Mutating a nanobody against ribosomal subunit interface protein

The target was ribosomal subunit interface protein, or possibly one domain of it, and the binder was a 125-residue nanobody (VHH). Every structure and binding verdict here came from prediction, not measurement.

Target: MNVQIQTVHFDADSKLIDHVNKKIQKLNTFYDRIVSVDVFLKLDNIAHQIKDKIAEIKVRVPRQDLFVKHESKSFEESFDLAFDSLVAQIKKQKEKKFQ

Starting design: QVQLVESGGGSVQAGGSLRLSCVASGDIDSINTMGWFRQAPGKEREGVAALNTGNGNTYYADSVKGRFTVSLDNAKNTVYLQMNSLKPEDTALYYCAATNIQINAKIQKALFQYWGQGTQVTVSA

Predicted starting complex, target first:
């Protein structure tokens, strides 16, 4: 599983990166055919926006890509919400396979 | 756990060359990027050069482009930094670093998980 973490318009600290990387590594416990995971952490430059910290996660599996996005006032919160949405999508697709 | 051991540091006159080596050992199959950082006295540690081990893409700080070359010997699990046309401002403690994260352009310290102890490079005028 290849992992890429990109930051846009800010420099992430190591605690944020370690948190993101650790949670992404847990994806293999839910789905062992993941080819790659791309995480994008973006600071939005739109004036007067309070929820200016965006987390996007793209997951490539055989035959399809999964994509989630969340924004909030902190990168950790945005990532955690995006990650939870991603896990929910993975679980929902696994249920359809076994039905 | 990954261990990184640097070698090849030393003293050289301006305009000279040095080649740094870094041997990786341990859980090296998880490494997707290897690179070099440096820290001069009183300055922050800065990215110098990095290489993605899978696709071979390389990245350089603007201050070293055209003078430094990063390369990898997969058979020896060794990353090299060829430093040509050295300047006194290149004087620093040079660190080898590695991560499981594939980088895309910017050599950010926060992305790197494993670090060597450093090798000193001194460039005299």
């Amino acid at each position: 599983m290849n992992v890429q973490i990109q930051t846009v318009h800010f420099d992430a600290d190591s605690k944020l990166i370690d948190h993101v990387n650790k949670k992404i590594q847990k994806l293999n416990t839910f789905y062992d055919r993941i080819v790659s995971v791309d995480v994008f952490l973006k600071l939005d430059n739109i004036a007067h926006q309070i929820k200016d910290k965006i987390a996007e996660i793209k997951v490539r599996v055989p035959r399809q890509d999964l994509f989630v996005k969340h924004e909030s006032k902190s990168f950790e919160e945005s990532f955690d919400l995006a990650f939870d949405s991603l896990v929910a999508q993975i679980k929902k697709q696994k249920e359809k396979k076994f039905q | 756990q990954v261990q990184l051991v640097e070698s090849g540091g030393g003293s050289v006159q301006a305009g000279g060359s040095l080649r740094l080596s870094c041997v990786a050992s341990g859980d090296i199959d998880s490494i997707n990027t290897m690179g070099w950082f440096r820290q001069a006295p009183g300055k922050e540690r800065e990215g110098v050069a990095a290489l993605n081990t899978g696709n071979g893409n390389t990245y350089y700080a603007d201050s070293v482009k055209g003078r430094f070359t990063v390369s990898l010997d997969n058979a020896k699990n060794t990353v090299y930094l060829q430093m040509n046309s050295l300047k006194p401002e290149d004087t620093a403690l040079y660190y080898c670093a590695a991560t499981n994260i594939q980088i895309n352009a910017k050599i950010q310290k926060a992305l790197f998980q494993y670090w060597g102890q450093g090798t000193q490079v001194t460039v005299s005028a």

The starting design sat with its CDR3 loop against a target strand and a neighbouring helix. Binder Q102 paired backbone to backbone with target V3, and binder I101 lay against target Q4, I5 and N21. On the helix, binder N100 hydrogen-bonded to N21 and binder L111 rested on I17. Numbering runs sequentially along each chain rather than following an antibody scheme. All mutations were in the binder.

Design 1. K106Y replaced a CDR3 lysine that had no persistent contact with the target. It pushed predicted binding downward, and the starting design was kept. The mutant could not be placed with confidence. Target D11 lay nearby, so losing a positive charge may have mattered.

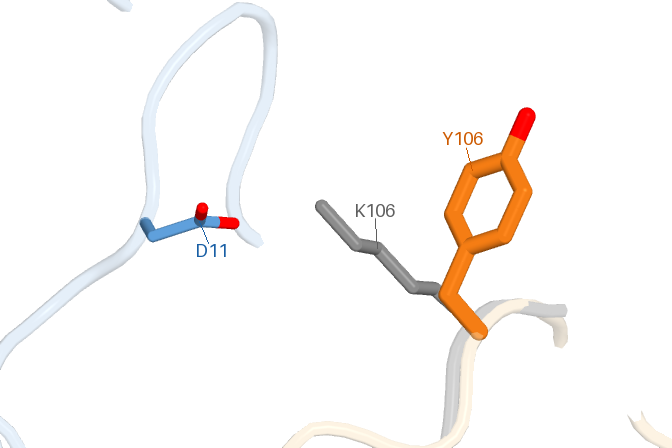
K106Y near target D11, with the old side chain gray, the new one orange and target residues blue, as in all the close-ups. Throughout, dashed lines are the polar contacts of just the one model drawn; the text goes by what most predictions agree on, which may be fewer bonds.

Design 2. N100H changed the CDR3 asparagine that hydrogen-bonded to target N21. It was predicted to reduce affinity and was dropped. No reliable pose emerged. Histidine can form hydrogen bonds, but its ring may not have fitted where the small amide did.

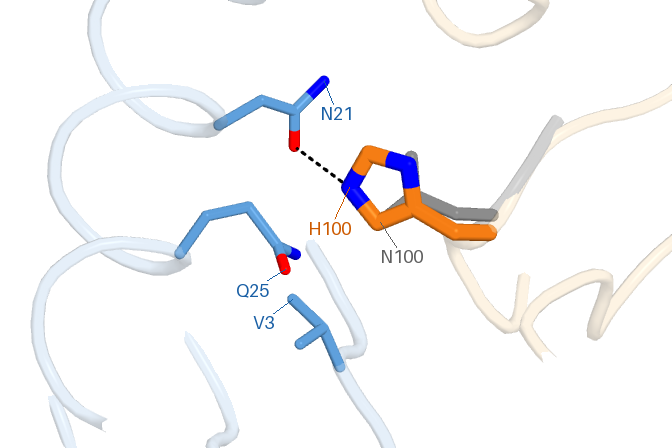
N100H with target V3, N21 and Q25.

Design 3. Q102S and L111W changed two CDR3 residues, one paired with the backbone of target V3 and the other resting on I17. The predicted outcome was a loss, and neither was kept. The binding mode became uncertain, and the effect of shortening one side chain could not be separated from that of enlarging the other.

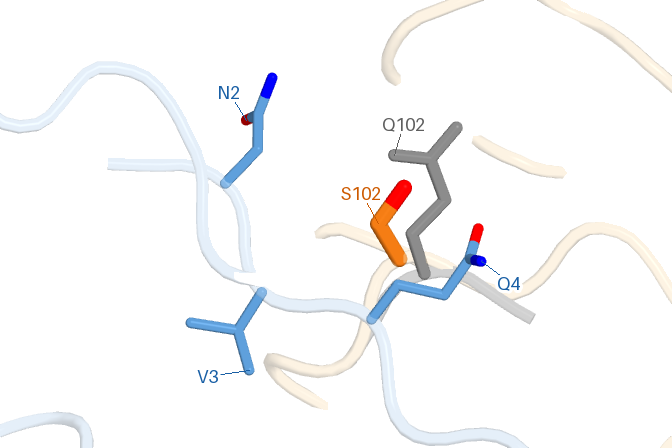
Q102S, laid onto the earlier design's pose, with target N2, V3 and Q4.

Design 4. A110T altered a CDR3 alanine that only brushed target A12, D13, S14 and I17. The swap left a weaker predicted binder, which was set aside. It had no dependable pose. Threonine's branched side chain may have crowded the spot where the target's loop enters the helix.

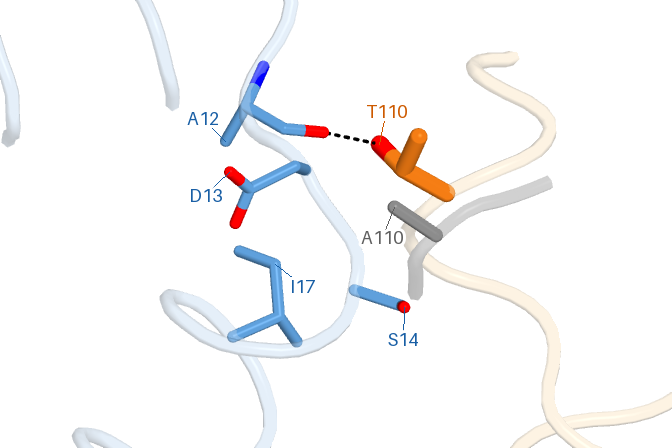
A110T with target A12, D13, S14 and I17.

Design 5. Q102M and Q108H replaced two CDR3 glutamines, the first paired with target V3 and the second grazing T7 and D11. The computed verdict was destabilizing for binding, so the starting design stood. The complex was not confidently modelled. Either lost amide could have been useful on this polar surface.

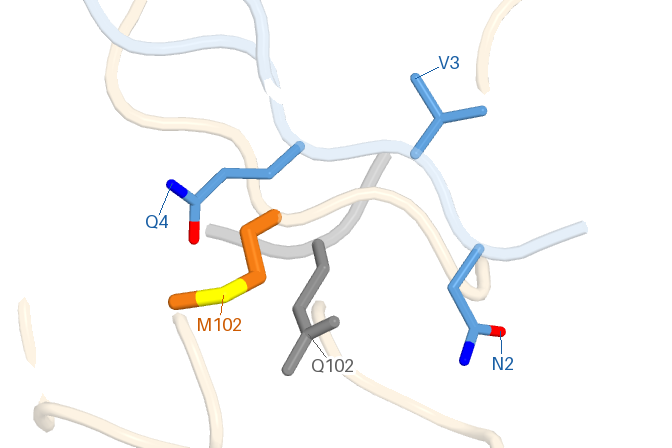
Q102M with target N2, V3 and Q4.

Design 6. D29S changed a CDR1 residue with no lasting target contact, and N104A shortened a CDR3 residue that lightly touched target Q4 and Q6. Predicted binding was better, and this became the best design so far. S29 stayed out of contact and A104 still only brushed Q4 and Q6, but binder Q102 now lay against Q4. A smaller residue at 104 may have let the loop settle, although the two mutations were not separated here.

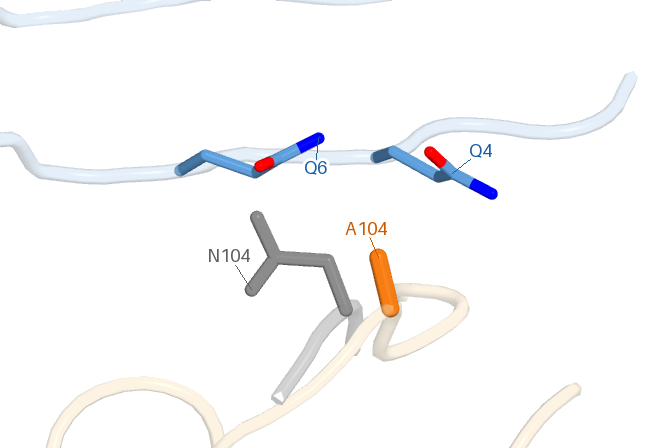
N104A with target Q4 and Q6.

Design 7. I101T changed the CDR3 isoleucine lying against target Q4, I5 and N21. It pushed predicted binding far below that of design 6 and was discarded. No trustworthy pose remained. Threonine keeps isoleucine's branching but is smaller and polar, so it probably covered the hydrophobic surface around I5 poorly.

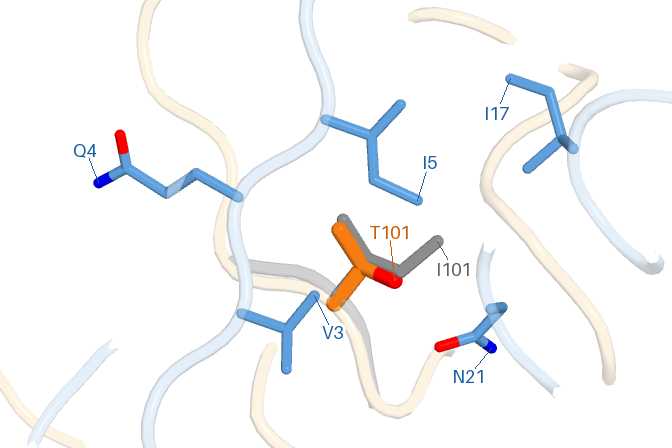
I101T, laid onto the earlier design's pose, with target V3, Q4, I5, I17 and N21.

Design 8. N57K changed a CDR2 residue that did not engage the target, while A104N restored asparagine where alanine had brushed target Q4 and Q6. The pair was predicted to reduce affinity relative to design 6 and was not kept. K57 made no steady contact, whereas N104 pressed against and hydrogen-bonded to both glutamines. The added contacts did not explain the loss.

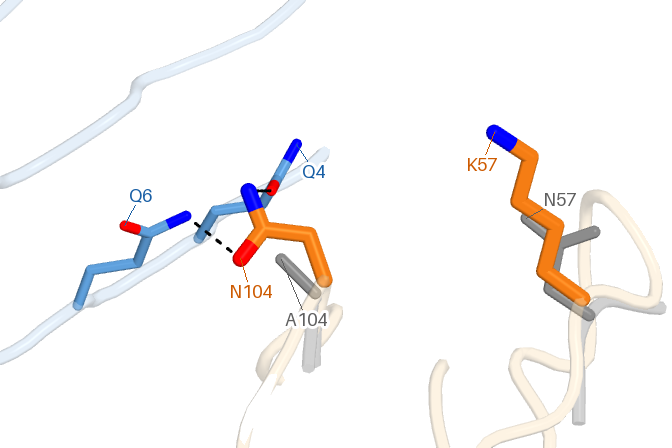
A104N, from the design also carrying N57K, with target Q4 and Q6.

Design 9. N57K was made alone, at the same non-contacting CDR2 position. The predicted outcome was a wash, and design 6 remained the best so far. K57 again stayed clear of the target. This pointed to A104N as the cause of the previous loss, perhaps because asparagine's hydrogen bonds did not repay the cost of shedding water or adjusting the loop.

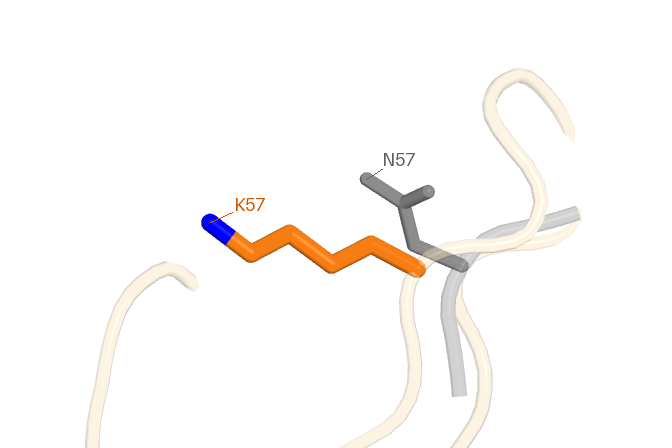
N57K, with no target residue close enough to be drawn.

Design 10. I101M returned to the isoleucine set against target Q4, I5 and N21. It left a much weaker predicted binder than design 6 and was dropped. The mutant could not be positioned reliably. Methionine is hydrophobic but unbranched and flexible, which suggested that shape mattered here as well as greasiness.

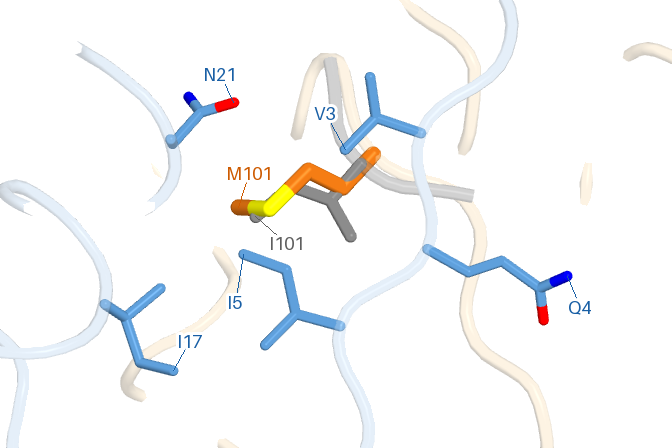
I101M with target V3, Q4, I5, I17 and N21.

Design 11. N100F replaced the hydrogen-bonding partner of target N21 with an aromatic ring. The computed verdict was strongly destabilizing for binding, and design 6 stood. The pose was uncertain. Phenylalanine could not supply that hydrogen bond and was probably too bulky beside the helix.

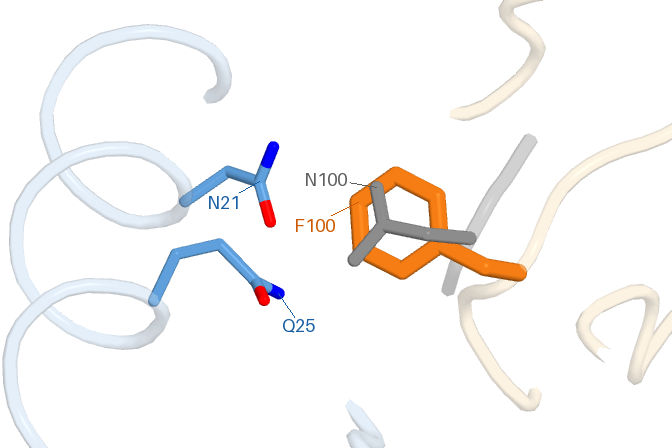
N100F with target N21 and Q25.

Design 12. N100Y put a ring bearing a hydroxyl in place of the same asparagine, next to target N21. Predicted binding was far worse than for design 6, which was retained. Again no convincing pose emerged. The hydroxyl sits much farther out than asparagine's amide, and all three ring substitutions were consistent with a preference for a small polar group.

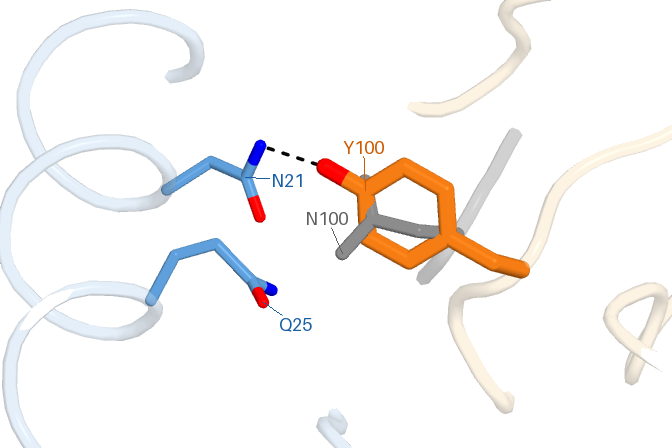
N100Y with target N21 and Q25.

Design 13. L111M changed the CDR3 leucine resting on target I17. It pushed predicted binding upward, giving a new best design so far. M111 reached target I5 as well as I17. Elsewhere, binder A104 settled against Q4, and binder Q108 hydrogen-bonded to the backbone of A12. The longer side chain probably bridged the hydrophobic faces of strand and helix.

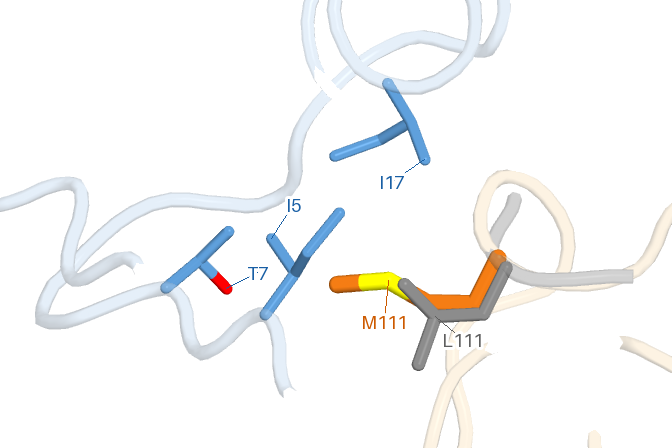
L111M with target I5, T7 and I17.

Design 14. A105D replaced a CDR3 alanine that only grazed target Q6. It was predicted to enhance affinity over design 13 and was carried forward. D105 hydrogen-bonded to Q6, whose amide is a natural donor to a carboxylate. Binder Q102 gained a hydrogen bond to Q4, and binder K106 now lay against T7 and hydrogen-bonded to it. Anchoring position 105 may have steadied the loop along the strand.

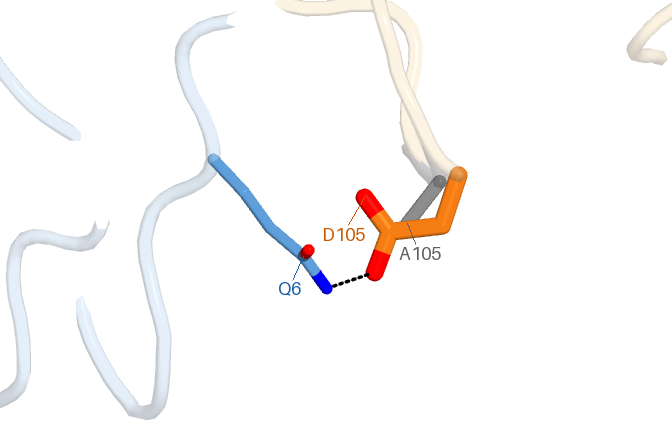
A105D with target Q6.

Design 15. N57K, at the non-contacting CDR2 position, was combined with M111F, at the methionine spanning target I5 and I17. The predicted outcome was about even with design 14, which stayed the best so far. K57 remained out of contact, and F111 touched T7 in addition to I5 and I17. Since N57K alone had been neutral, the ring seemed to be tolerated without improving on methionine.

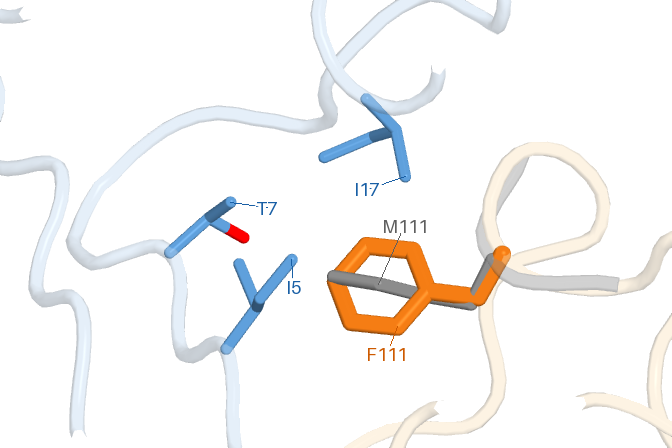
M111F with target I5, T7 and I17.

Design 16. I103L changed a CDR3 residue that skimmed target Q4, and D105V replaced the aspartate hydrogen-bonded to Q6. Together they left a weaker predicted binder than design 14 and were dropped. L103 still skimmed Q4, while V105 made only slight contact with Q6. Binder Q102 lost its hydrogen bonds to N2 and Q4 and its close fit against Q4. Valine's inability to bond to Q6 was a plausible cause, but I103L could have contributed.

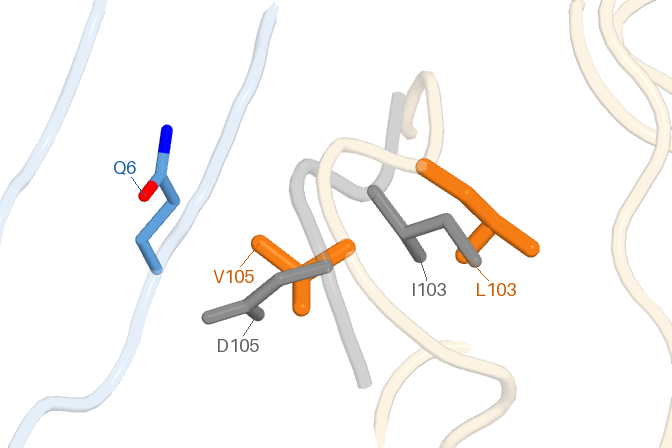
D105V, from the design also carrying I103L, with target Q6.

Design 17. I101L and A104P changed two CDR3 residues, then lying against target I5 and N21, and against Q4 and Q6, respectively. The computed verdict was destabilizing for binding relative to design 14, and neither was kept. L101 held both contacts and added V3, while P104 retained only Q6. Binder Q102 lay against N2 but no longer hydrogen-bonded to it, and the D105–Q6 and K106–T7 hydrogen bonds disappeared. Proline may have distorted the loop, though neither mutation was tested alone.

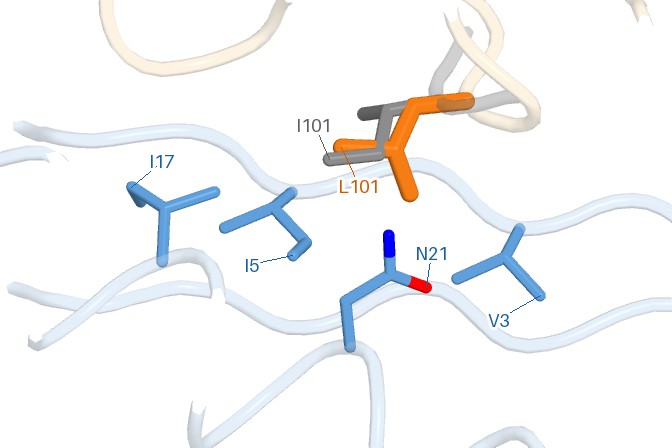
I101L with target V3, I5, I17 and N21.

Design 14 was the best overall. It carried D29S, N104A, A105D and L111M, had a confidently modelled interface, and was predicted to bind far better than the starting design.

Final design: QVQLVESGGGSVQAGGSLRLSCVASGDISSINTMGWFRQAPGKEREGVAALNTGNGNTYYADSVKGRFTVSLDNAKNTVYLQMNSLKPEDTALYYCAATNIQIADKIQKAMFQYWGQGTQVTVSA

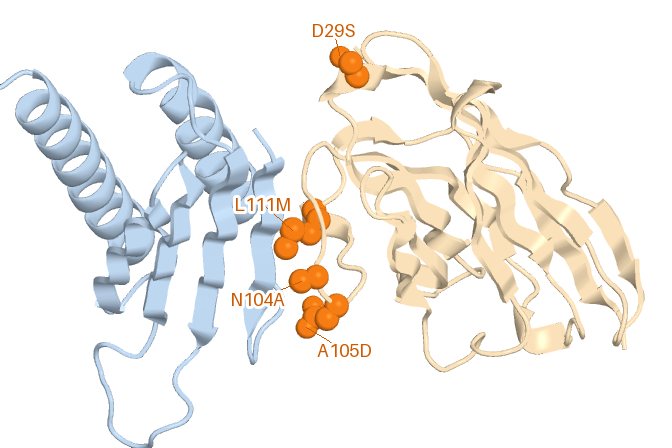
The whole final complex, with the target pale blue, the binder pale orange and the side chains that differ from the start as orange spheres.

For this target, the predictions favored a CDR3 laid along the strand from N2 to T7, with hydrophobic side chains covering I5 and I17. Binder position 101 did best as isoleucine, against I5 and N21. Position 111 suited a hydrophobic residue reaching both I5 and I17, with methionine ahead of leucine and phenylalanine apparently comparable to methionine. Small alanines were favored at 104, against Q4 and Q6, and at 110, against D13 and S14.

Around that core, the predictions favored well-placed polar partners. Binder N100 bonded to target N21, and D105 to Q6. Binder Q102 paired with the backbone of V3 and I5 and hydrogen-bonded to N2 and Q4. Binder K106 bonded to T7 and the F10 backbone and formed a salt bridge with D11, while Q108 bonded to T7 and the A12 backbone.

The predictions argued most strongly against phenylalanine or tyrosine at binder position 100 and threonine or methionine at 101. They also disfavored histidine at 100, tyrosine at 106, threonine at 110 and, by inference, asparagine at 104, despite its extra hydrogen bonds.